The target was a DUF4166 domain-containing protein from Actinomycetota.

Target sequence: MQRSAPRETDAAPQLDGHWAVERRGGLLPPLIGVRKRIAGDRGVTVVGPLPGVPFRVHGLELRYEAPLSGFVDRLVPEVGGFSGRAFFHGFEYGTFALTKLERGERGVRS

Starting nanobody, numbered sequentially along the chain: QVQLVESGGGMVQPGGSLRLSCAASGFTIGSYAMSWVRRAPGKGPEWVSTITSGLGRIYYADSVKGRFTISRDNAKNTLYLQMNSLKPEDTALYYCARIYEYNGIIFGFEHWGQGTQVTVSS

Predicted complex (target, then binder):
Amino acid sequence: MQRSAPRETDAAPQLDGHWAVERRGGLLPPLIGVRKRIAGDRGVTVVGPLPGVPFRVHGLELRYEAPLSGFVDRLVPEVGGFSGRAFFHGFEYGTFALTKLERGERGVRS
Amino acid sequence: QVQLVESGGGMVQPGGSLRLSCAASGFTIGSYAMSWVRRAPGKGPEWVSTITSGLGRIYYADSVKGRFTISRDNAKNTLYLQMNSLKPEDTALYYCARIYEYNGIIFGFEHWGQGTQVTVSS
């Protein structure tokens, strides 16, 4: 076994990408058109052409910054993407799903 | 100081009606998205209805569509939920919430009031 063998951390950037957000339950209103874009330890939540709402990535947590301090999304891997639990100051208030959007996927499927 | 005070709950028989009120202070209710949410015994929280800021687009959960009507009175700074054709399944503690909206994205709410209890039973 070589020290240069591929490491499990080579699969670590599975959050990187462009994600569709779909509401599943809880107190969340409809999330029509909401997307998350993630690269490394940062990301944004966006809708349409509007400026994104930035967050930091910490493991499987998406931690929003001021003035949205206290909002945290906790992600759990599942087939086809992630499930998400939305928290405010540690209190879960909703659930959603992340499905990865590939380049051109929306146009191909329509 | 932001405050939301819910009222108008009570006991009613199936098929009855109730009108819930949410008096807001410390902010202008029409400048924010506002929601009604509920928590039934033994179940997790459930979103009921939202009215957005400004022109006031309105959304309802499928379970209440056609029976409940959200509205607001900007002059009284008050949010309402008219509940008609009530069913035992509507039994819950009902809260109003100011929804945090930033760059068109809805995150949830900052404040839970104490809520107002609605009980639908024979």
């Amino acid at each position: 076994m070589q020290r240069s063998a591929p490491r499990e951390t080579d699969a670590a950037p599975q959050l990187d990408g462009h994600w569709a957000v779909e509401r599943r339950g809880g107190l969340l209103p409809p999330l029509i058109g909401v997307r998350k874009r993630i690269a490394g330890d940062r990301g944004v939540t966006v809708v349409g052409p509007l400026p994104g709402v930035p967050f930091r990535v910490h493991g499987l947590e998406l931690r929003y910054e001021a003035p949205l301090s206290g909002f945290v999304d906790r992600l759990v891997p599942e087939v086809g993407g992630f499930s998400g639990r939305a928290f405010f100051h540690g209190f879960e208030y909703g659930t959603f799903a992340l499905t990865k959007l590939e380049r051109g996927e929306r146009g191909v499927r329509s | 100081q932001v405050q939301l005070v819910e009222s108008g709950g009570g006991m009613v028989q199936p098929g009855g009606s109730l009108r819930l009120s949410c008096a807001a202070s410390g902010f202008t209710i029409g400048s924010y998205a506002m929601s009604w949410v509920r928590r039934a015994p033994g179940k997790g929280p459930e979103w009921v209805s939202t009215i957005t800021s400004g022109l006031g687009r309105i959304y309802y959960a499928d379970s209440v569509k056609g029976r409940f009507t959200i509205s607001r009175d900007n002059a009284k700074n008050t949010l309402y939920l008219q509940m008609n054709s009530l069913k035992p399944e509507d039994t819950a503690l009902y809260y109003c919430a100011r929804i945090y909206e930033y760059n068109g994205i809805i995150f949830g709410f900052e404040h839970w009031g104490q809520g107002t209890q609605v009980t639908v039973s024979s």

Every structure and outcome here was computed, so each verdict came from a prediction rather than an experiment.

## Design 1: position 106

We began in the nanobody's CDR3 loop with aspartate in place of Ile106, which was predicted to be damaging. Neither this design nor the starting one could be placed on the target with confidence, so there were no contacts to explain the result. The starting sequence remained our template, the best design so far and the basis for the next edit.

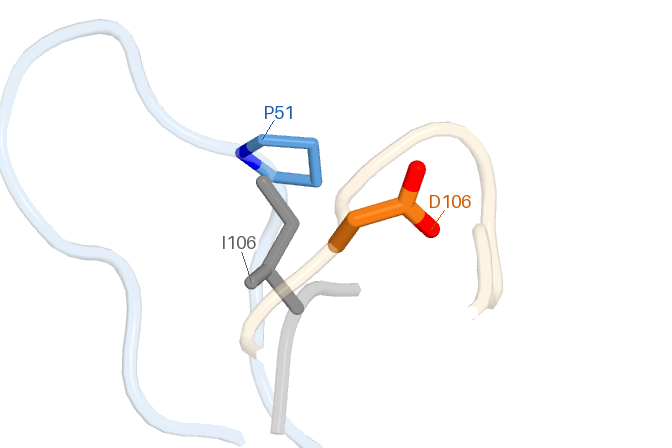
Aspartate (orange) in place of Ile106 (gray) is shown with target Pro51 (blue), with the old binder laid onto the new pose. These views use one predicted model apiece and draw its polar contacts as dashes; the discussion ignores those that don't recur across predictions.

## Design 2: positions 100, 103 and 108

Next came serine in place of Tyr100, phenylalanine in place of Asn103 and serine in place of Gly108. Together, these CDR3 edits were computed to be unfavorable. We still had no reliable picture of the complex, and no single edit could be blamed. All three were dropped.

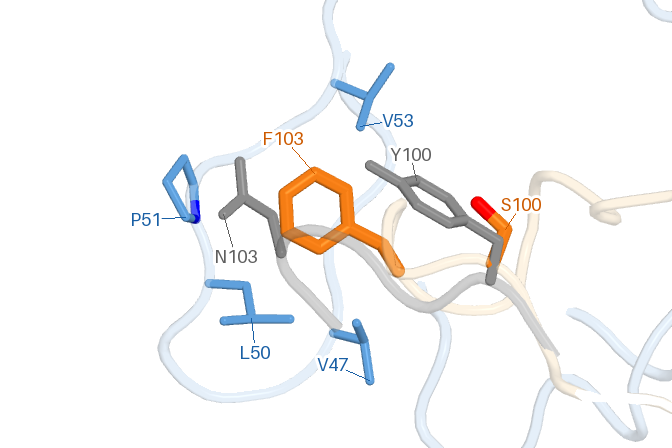
Phenylalanine in place of Asn103 and serine in place of Tyr100 appear with target Val47, Leu50, Pro51 and Val53, with the old binder laid onto the new pose.

## Design 3: position 105

With asparagine in place of Ile105, the predicted effect was negative. The edit exchanged a hydrophobic CDR3 side chain for a polar amide, but the binding mode was uncertain before and after, so contacts could not tell us why it lost. We kept isoleucine.

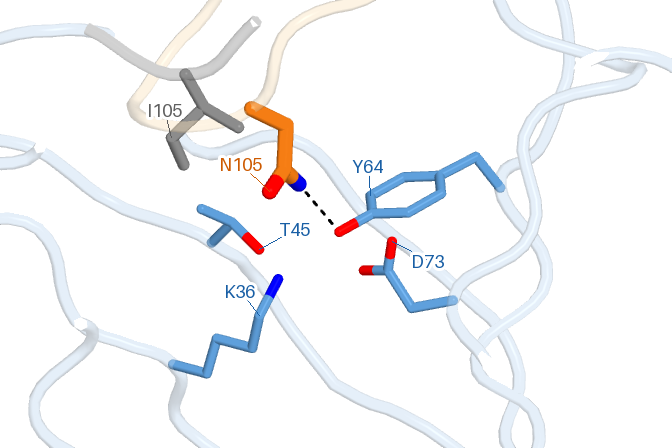
Asparagine in place of Ile105 appears with target Lys36, Thr45, Tyr64 and Asp73, with the old binder laid onto the new pose.

## Design 4: position 106

Leucine in place of Ile106 was predicted to strengthen binding greatly. For the first time, the nanobody took up a well-defined position, with Leu106 against the target's Pro29.

Leucine and isoleucine have the same atoms, but leucine branches one carbon farther from the backbone. Shape therefore probably made the difference, perhaps by letting CDR3 settle against the nonpolar proline ring, a surface that would offer little to the aspartate tried earlier. This design became the template.

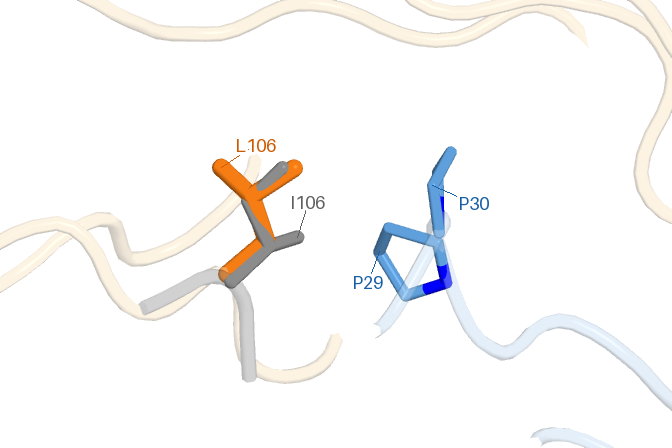
Leucine in place of Ile106 is shown with target Pro29 and Pro30.

## Design 5: positions 59, 107 and 108

This design combined valine in place of Tyr59, methionine in place of Phe107 and tryptophan in place of Gly108. It was predicted to weaken binding.

In CDR2, valine kept tyrosine's contacts with target Pro30 and Ile32. In CDR3, Phe107 had touched target Val53, Tyr64, Leu68 and Phe71, whereas methionine reached only Phe71. Gly108's backbone hydrogen bond to target Tyr93 gave way to tryptophan packing against target Phe71, Phe88 and Tyr93. Elsewhere, the binder gained contacts with target Pro29 and Pro30 but lost framework contacts with target Gly26 and Leu27. The shrunken footprint at 107 was a plausible cause, though the edits could not be separated. None was kept.

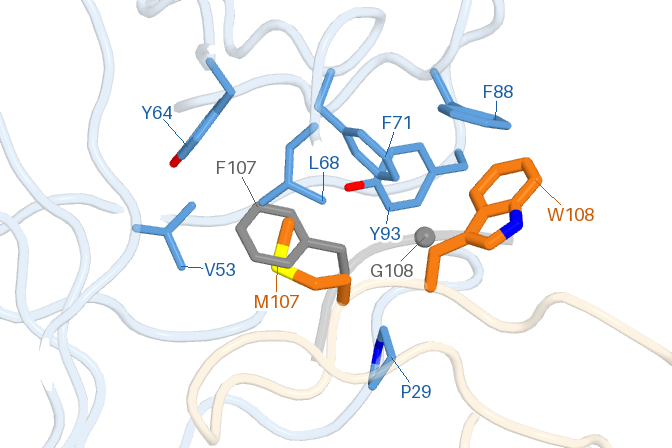
Methionine in place of Phe107 and tryptophan in place of Gly108 appear with target residues including Tyr64, Leu68, Phe71, Phe88 and Tyr93.

## Design 6: position 107

On its own, leucine in place of Phe107 was computed to be highly unfavorable. The phenyl ring had lain against target Val53, Tyr64, Leu68 and Phe71, and without it the complex was no longer well defined. Leucine is hydrophobic too, so this patch seemed to need the breadth of an aromatic ring, consistent with methionine's reduced contact. Phe107 stayed.

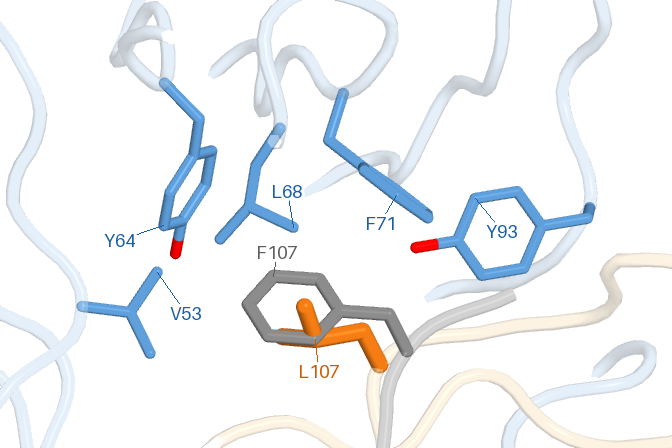
Leucine in place of Phe107 is shown with target Val53, Tyr64, Leu68, Phe71 and Tyr93.

## Design 7: position 108

Alanine in place of Gly108 was predicted to be damaging. Alanine touched target Phe71, but the backbone hydrogen bond to target Tyr93 disappeared. So did the backbone hydrogen bond between binder Trp47 and target Gly26, and the contact between binder Tyr100 and target Phe88. One methyl group apparently could not repay those losses, and the template stood.

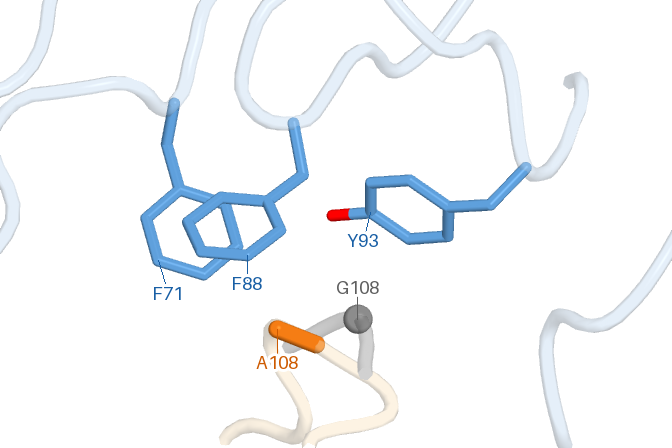
Alanine in place of Gly108 is shown with target Phe71, Phe88 and Tyr93.

## Design 8: position 108

For methionine in place of Gly108, the predicted effect was positive. It too gave up glycine's hydrogen bond, but it reached across the target's Phe71, Phe88 and Tyr93. A long, flexible, sulfur-containing side chain suits aromatic rings, which may explain why it did better than alanine.

The wider interface shifted as it had in design 5. Binder Thr50 and Leu106 picked up target Pro30, and binder Ile99 met target Pro29. Meanwhile, framework residues Val37 and Trp47 left target Leu27, and Trp47 lost its hydrogen bond to target Gly26. Met108 joined Leu106 in the template.

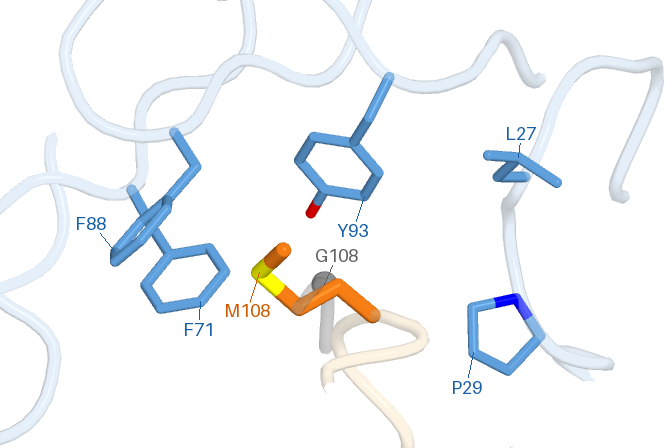
Methionine in place of Gly108 is shown with target Leu27, Pro29, Phe71, Phe88 and Tyr93.

## Design 9: position 103

Aspartate in place of Asn103 was predicted to weaken binding sharply. The asparagine had rested against target Gly52 and hydrogen-bonded to its backbone, while the variant had no dependable binding mode. Aspartate is similar in shape, but it carries a negative charge and lacks the amide's hydrogen-bond donor, and either difference could have mattered. We kept Asn103.

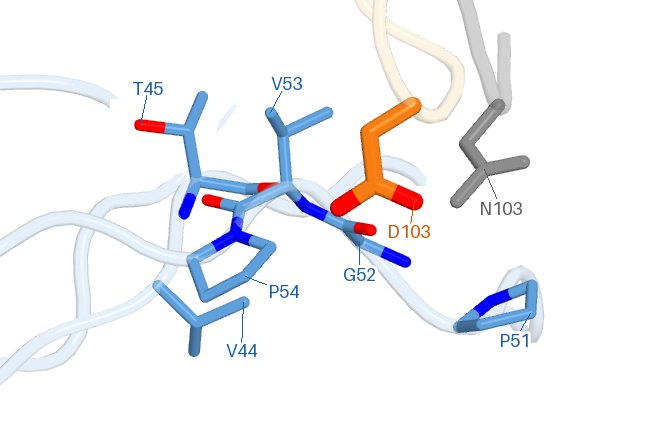
Aspartate in place of Asn103, laid onto the template's pose, appears with target residues including Pro51, Gly52 and Val53.

## Design 10: position 104

One residue along, methionine in place of Gly104 was computed to be very unfavorable. Glycine had only grazed target Val47 and Leu50, yet replacing it left the nanobody's placement uncertain. There may have been no room for a long side chain, or CDR3 may have needed glycine's backbone freedom. The template was unchanged.

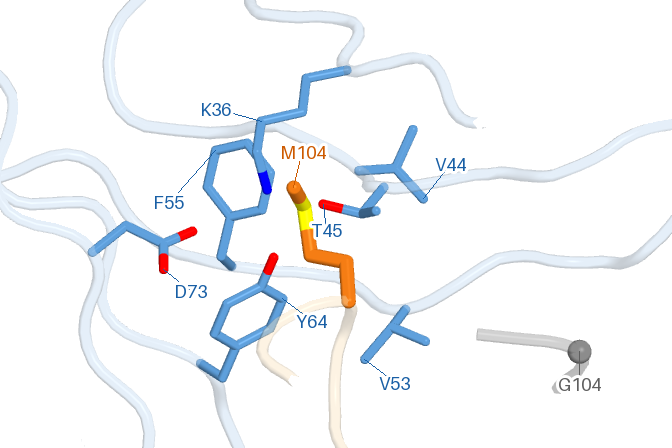
Methionine in place of Gly104, laid onto the template's pose, appears with target residues including Val44, Thr45, Val53, Phe55 and Tyr64.

## Design 11: positions 57, 102 and 109

Here we had isoleucine in place of Arg57, arginine in place of Tyr102 and proline in place of Phe109. The combination was predicted to be advantageous.

Position 57, in CDR2, had no lasting contact with the target before or after. In CDR3, Arg102 lay against target Val53, Pro67 and Leu68 as tyrosine had, presumably using its hydrocarbon stem. Phe109 had touched target Leu27, Leu28 and Pro29, and proline retained only Leu27.

In the framework, Val37 returned to target Leu27, while Trp47 recovered its hydrogen bond to target Gly26 and met target Arg23. Against that, binder Asn103, Leu106 and Phe107 lost their packing with target Gly52, Pro30 and Val53, respectively. A better-seated framework might explain the gain, but no single edit could take the credit. All three entered the template.

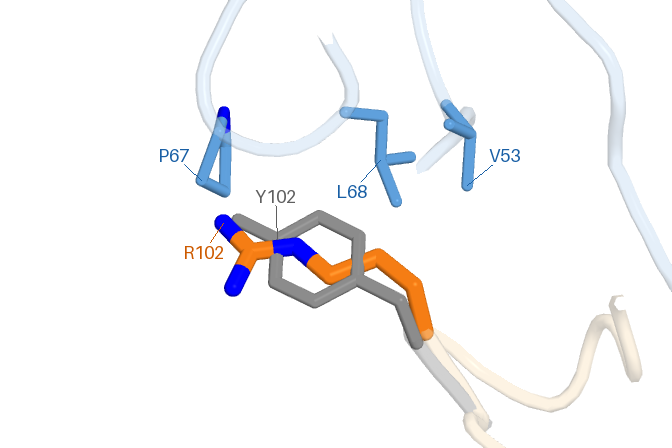
Arginine in place of Tyr102 is shown with target Val53, Pro67 and Leu68.

## Design 12: position 55

Serine in place of Leu55 was predicted to be tolerated, with essentially no change. Neither side chain engaged the target consistently, which probably explains why this CDR2 position accepted such different chemistry. With nothing gained, Leu55 stayed.

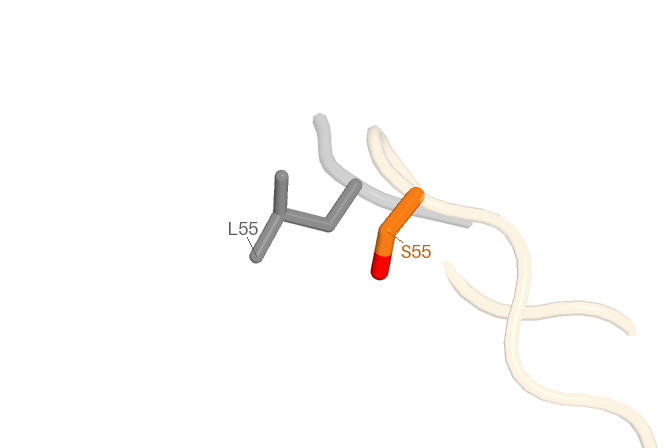
Serine in place of Leu55 is shown with no target residue near enough to draw.

## Design 13: position 109

The predicted effect of asparagine in place of Pro109 was strongly negative. Proline had leaned on target Leu27, whereas asparagine found no stable partner on the target. A polar amide was probably a poor match for leucine, and losing proline's rigidity may also have loosened the loop. We kept proline.

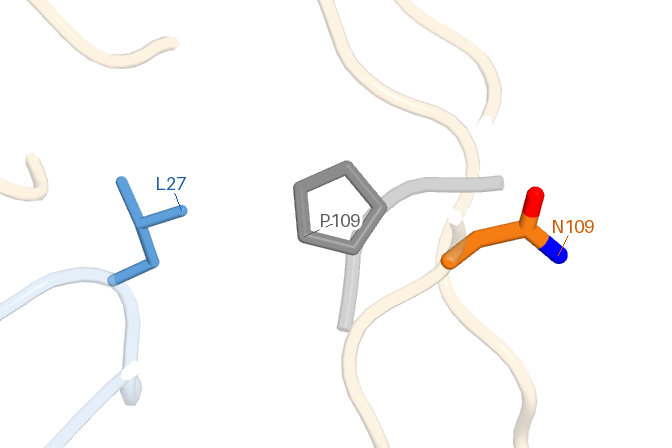
Asparagine in place of Pro109 is shown with target Leu27.

## Design 14: position 50

Back in CDR2, valine in place of Thr50 was computed to be unfavorable. In this template, threonine only brushed target Pro29. Valine packed against target Pro30, and binder Tyr100 gained contact with target Phe88. The contacts did not explain this result, since added packing came with a worse prediction. Thr50 remained.

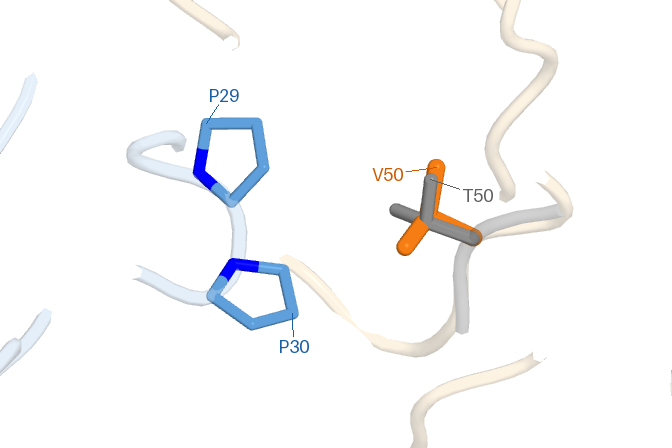
Valine in place of Thr50 is shown with target Pro29 and Pro30.

## Design 15: position 108

Tryptophan in place of Met108 was predicted to weaken binding. By now methionine touched target Phe91 as well as Phe71, Phe88 and Tyr93, and tryptophan kept all of these except Phe91. Taken with glycine and alanine, this suggested that the aromatic cluster rewarded reach combined with flexibility more than sheer bulk. The template kept Met108.

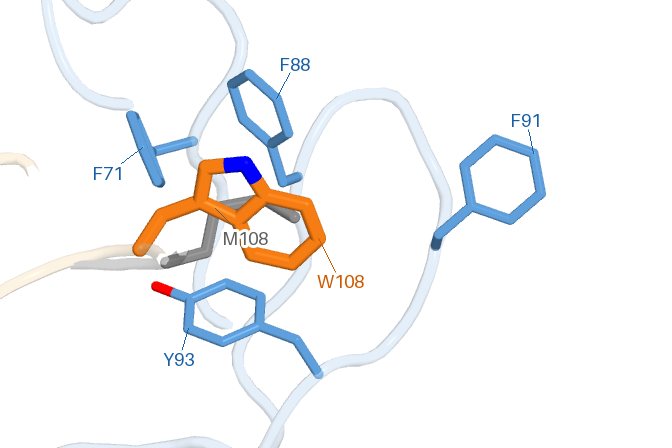
Tryptophan in place of Met108 is shown with target Phe71, Phe88, Phe91 and Tyr93.

## Design 16: position 109

Arginine in place of Pro109 was predicted to be severely damaging, and it was discarded. Proline had sat against target Leu27, but with arginine no reliable arrangement emerged. Both phenylalanine and proline had made that contact, while asparagine and arginine fared badly, pointing to a preference for nonpolar side chains.

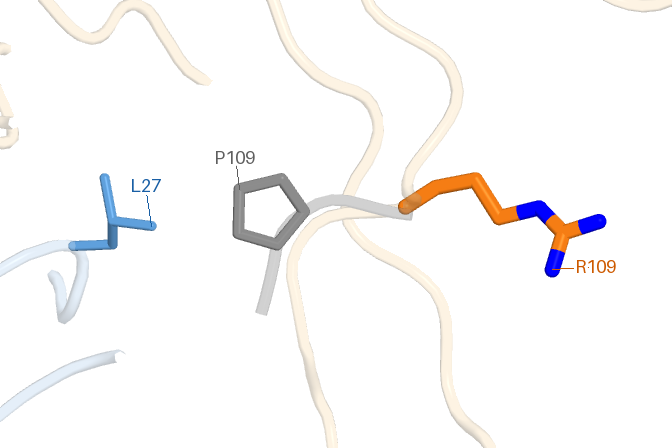
Arginine in place of Pro109, laid onto the template's pose, appears with target Leu27.

## Design 17: positions 105, 106 and 107

This design put proline in place of Ile105, phenylalanine in place of Leu106 and tyrosine in place of Phe107. It was computed to be highly unfavorable.

In the template, Ile105 touched target Val34, Thr45, Val46 and Val47, Leu106 touched target Pro29, and Phe107 touched target Tyr64, Leu68 and Phe71. The variant could not be positioned with confidence. Proline may have bent the backbone, phenylalanine may have crowded its site, or tyrosine may have buried a hydroxyl group, and we could not tell these possibilities apart. None was carried forward.

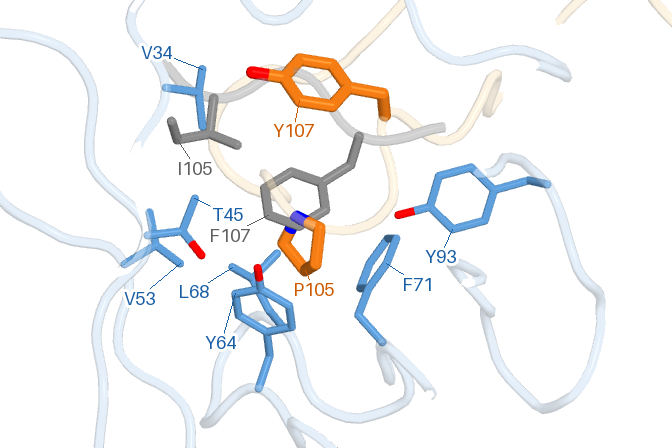
Proline in place of Ile105 and tyrosine in place of Phe107, laid onto the template's pose, appear with target residues including Val34, Thr45, Tyr64, Leu68 and Phe71.

## What the predictions favored

The best overall was design 11, which carried Ile57, Arg102, Leu106, Met108 and Pro109. It had a confidently modelled interface and was predicted to bind far better than the starting nanobody.

Final sequence: QVQLVESGGGMVQPGGSLRLSCAASGFTIGSYAMSWVRRAPGKGPEWVSTITSGLGIIYYADSVKGRFTISRDNAKNTLYLQMNSLKPEDTALYYCARIYERNGILFMPEHWGQGTQVTVSS

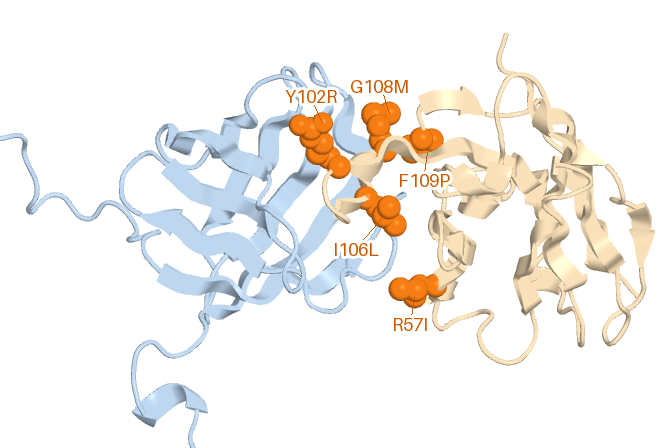
The whole final complex shows the target in pale blue and the binder in pale orange, with side chains that differ from the start as orange spheres.

The predictions favored a largely hydrophobic interface carried by CDR3. That meant Ile105 on the target's valine-rich patch, leucine at 106 against target Pro29, and a phenyl ring at 107 against target Tyr64, Leu68 and Phe71. Position 108 did best with flexible methionine among the target's aromatic rings, and 109 with a nonpolar residue beside target Leu27. Earlier in the loop, the predictions favored glycine at 104 and a neutral amide at 103, which in the final model hydrogen-bonded to the backbone of target Pro51.

Around that core, binder Tyr100 and Arg102 covered target Leu68, and binder Tyr59 met target Pro30 and Ile32. The framework's Val37, Pro45, Trp47 and Trp112 gathered around target Leu27, although those positions were never edited. Binder positions 55 and 57 stayed out of the interface.

The predictions argued against aspartate at 103 or 106, bulk at 104, losing the ring at 107, very small or bulky, rigid side chains at 108, and polar or charged ones at 109. Added hydrophobicity alone was not enough, as valine at 50 showed: what they favored was a side chain shaped for its own patch of the target.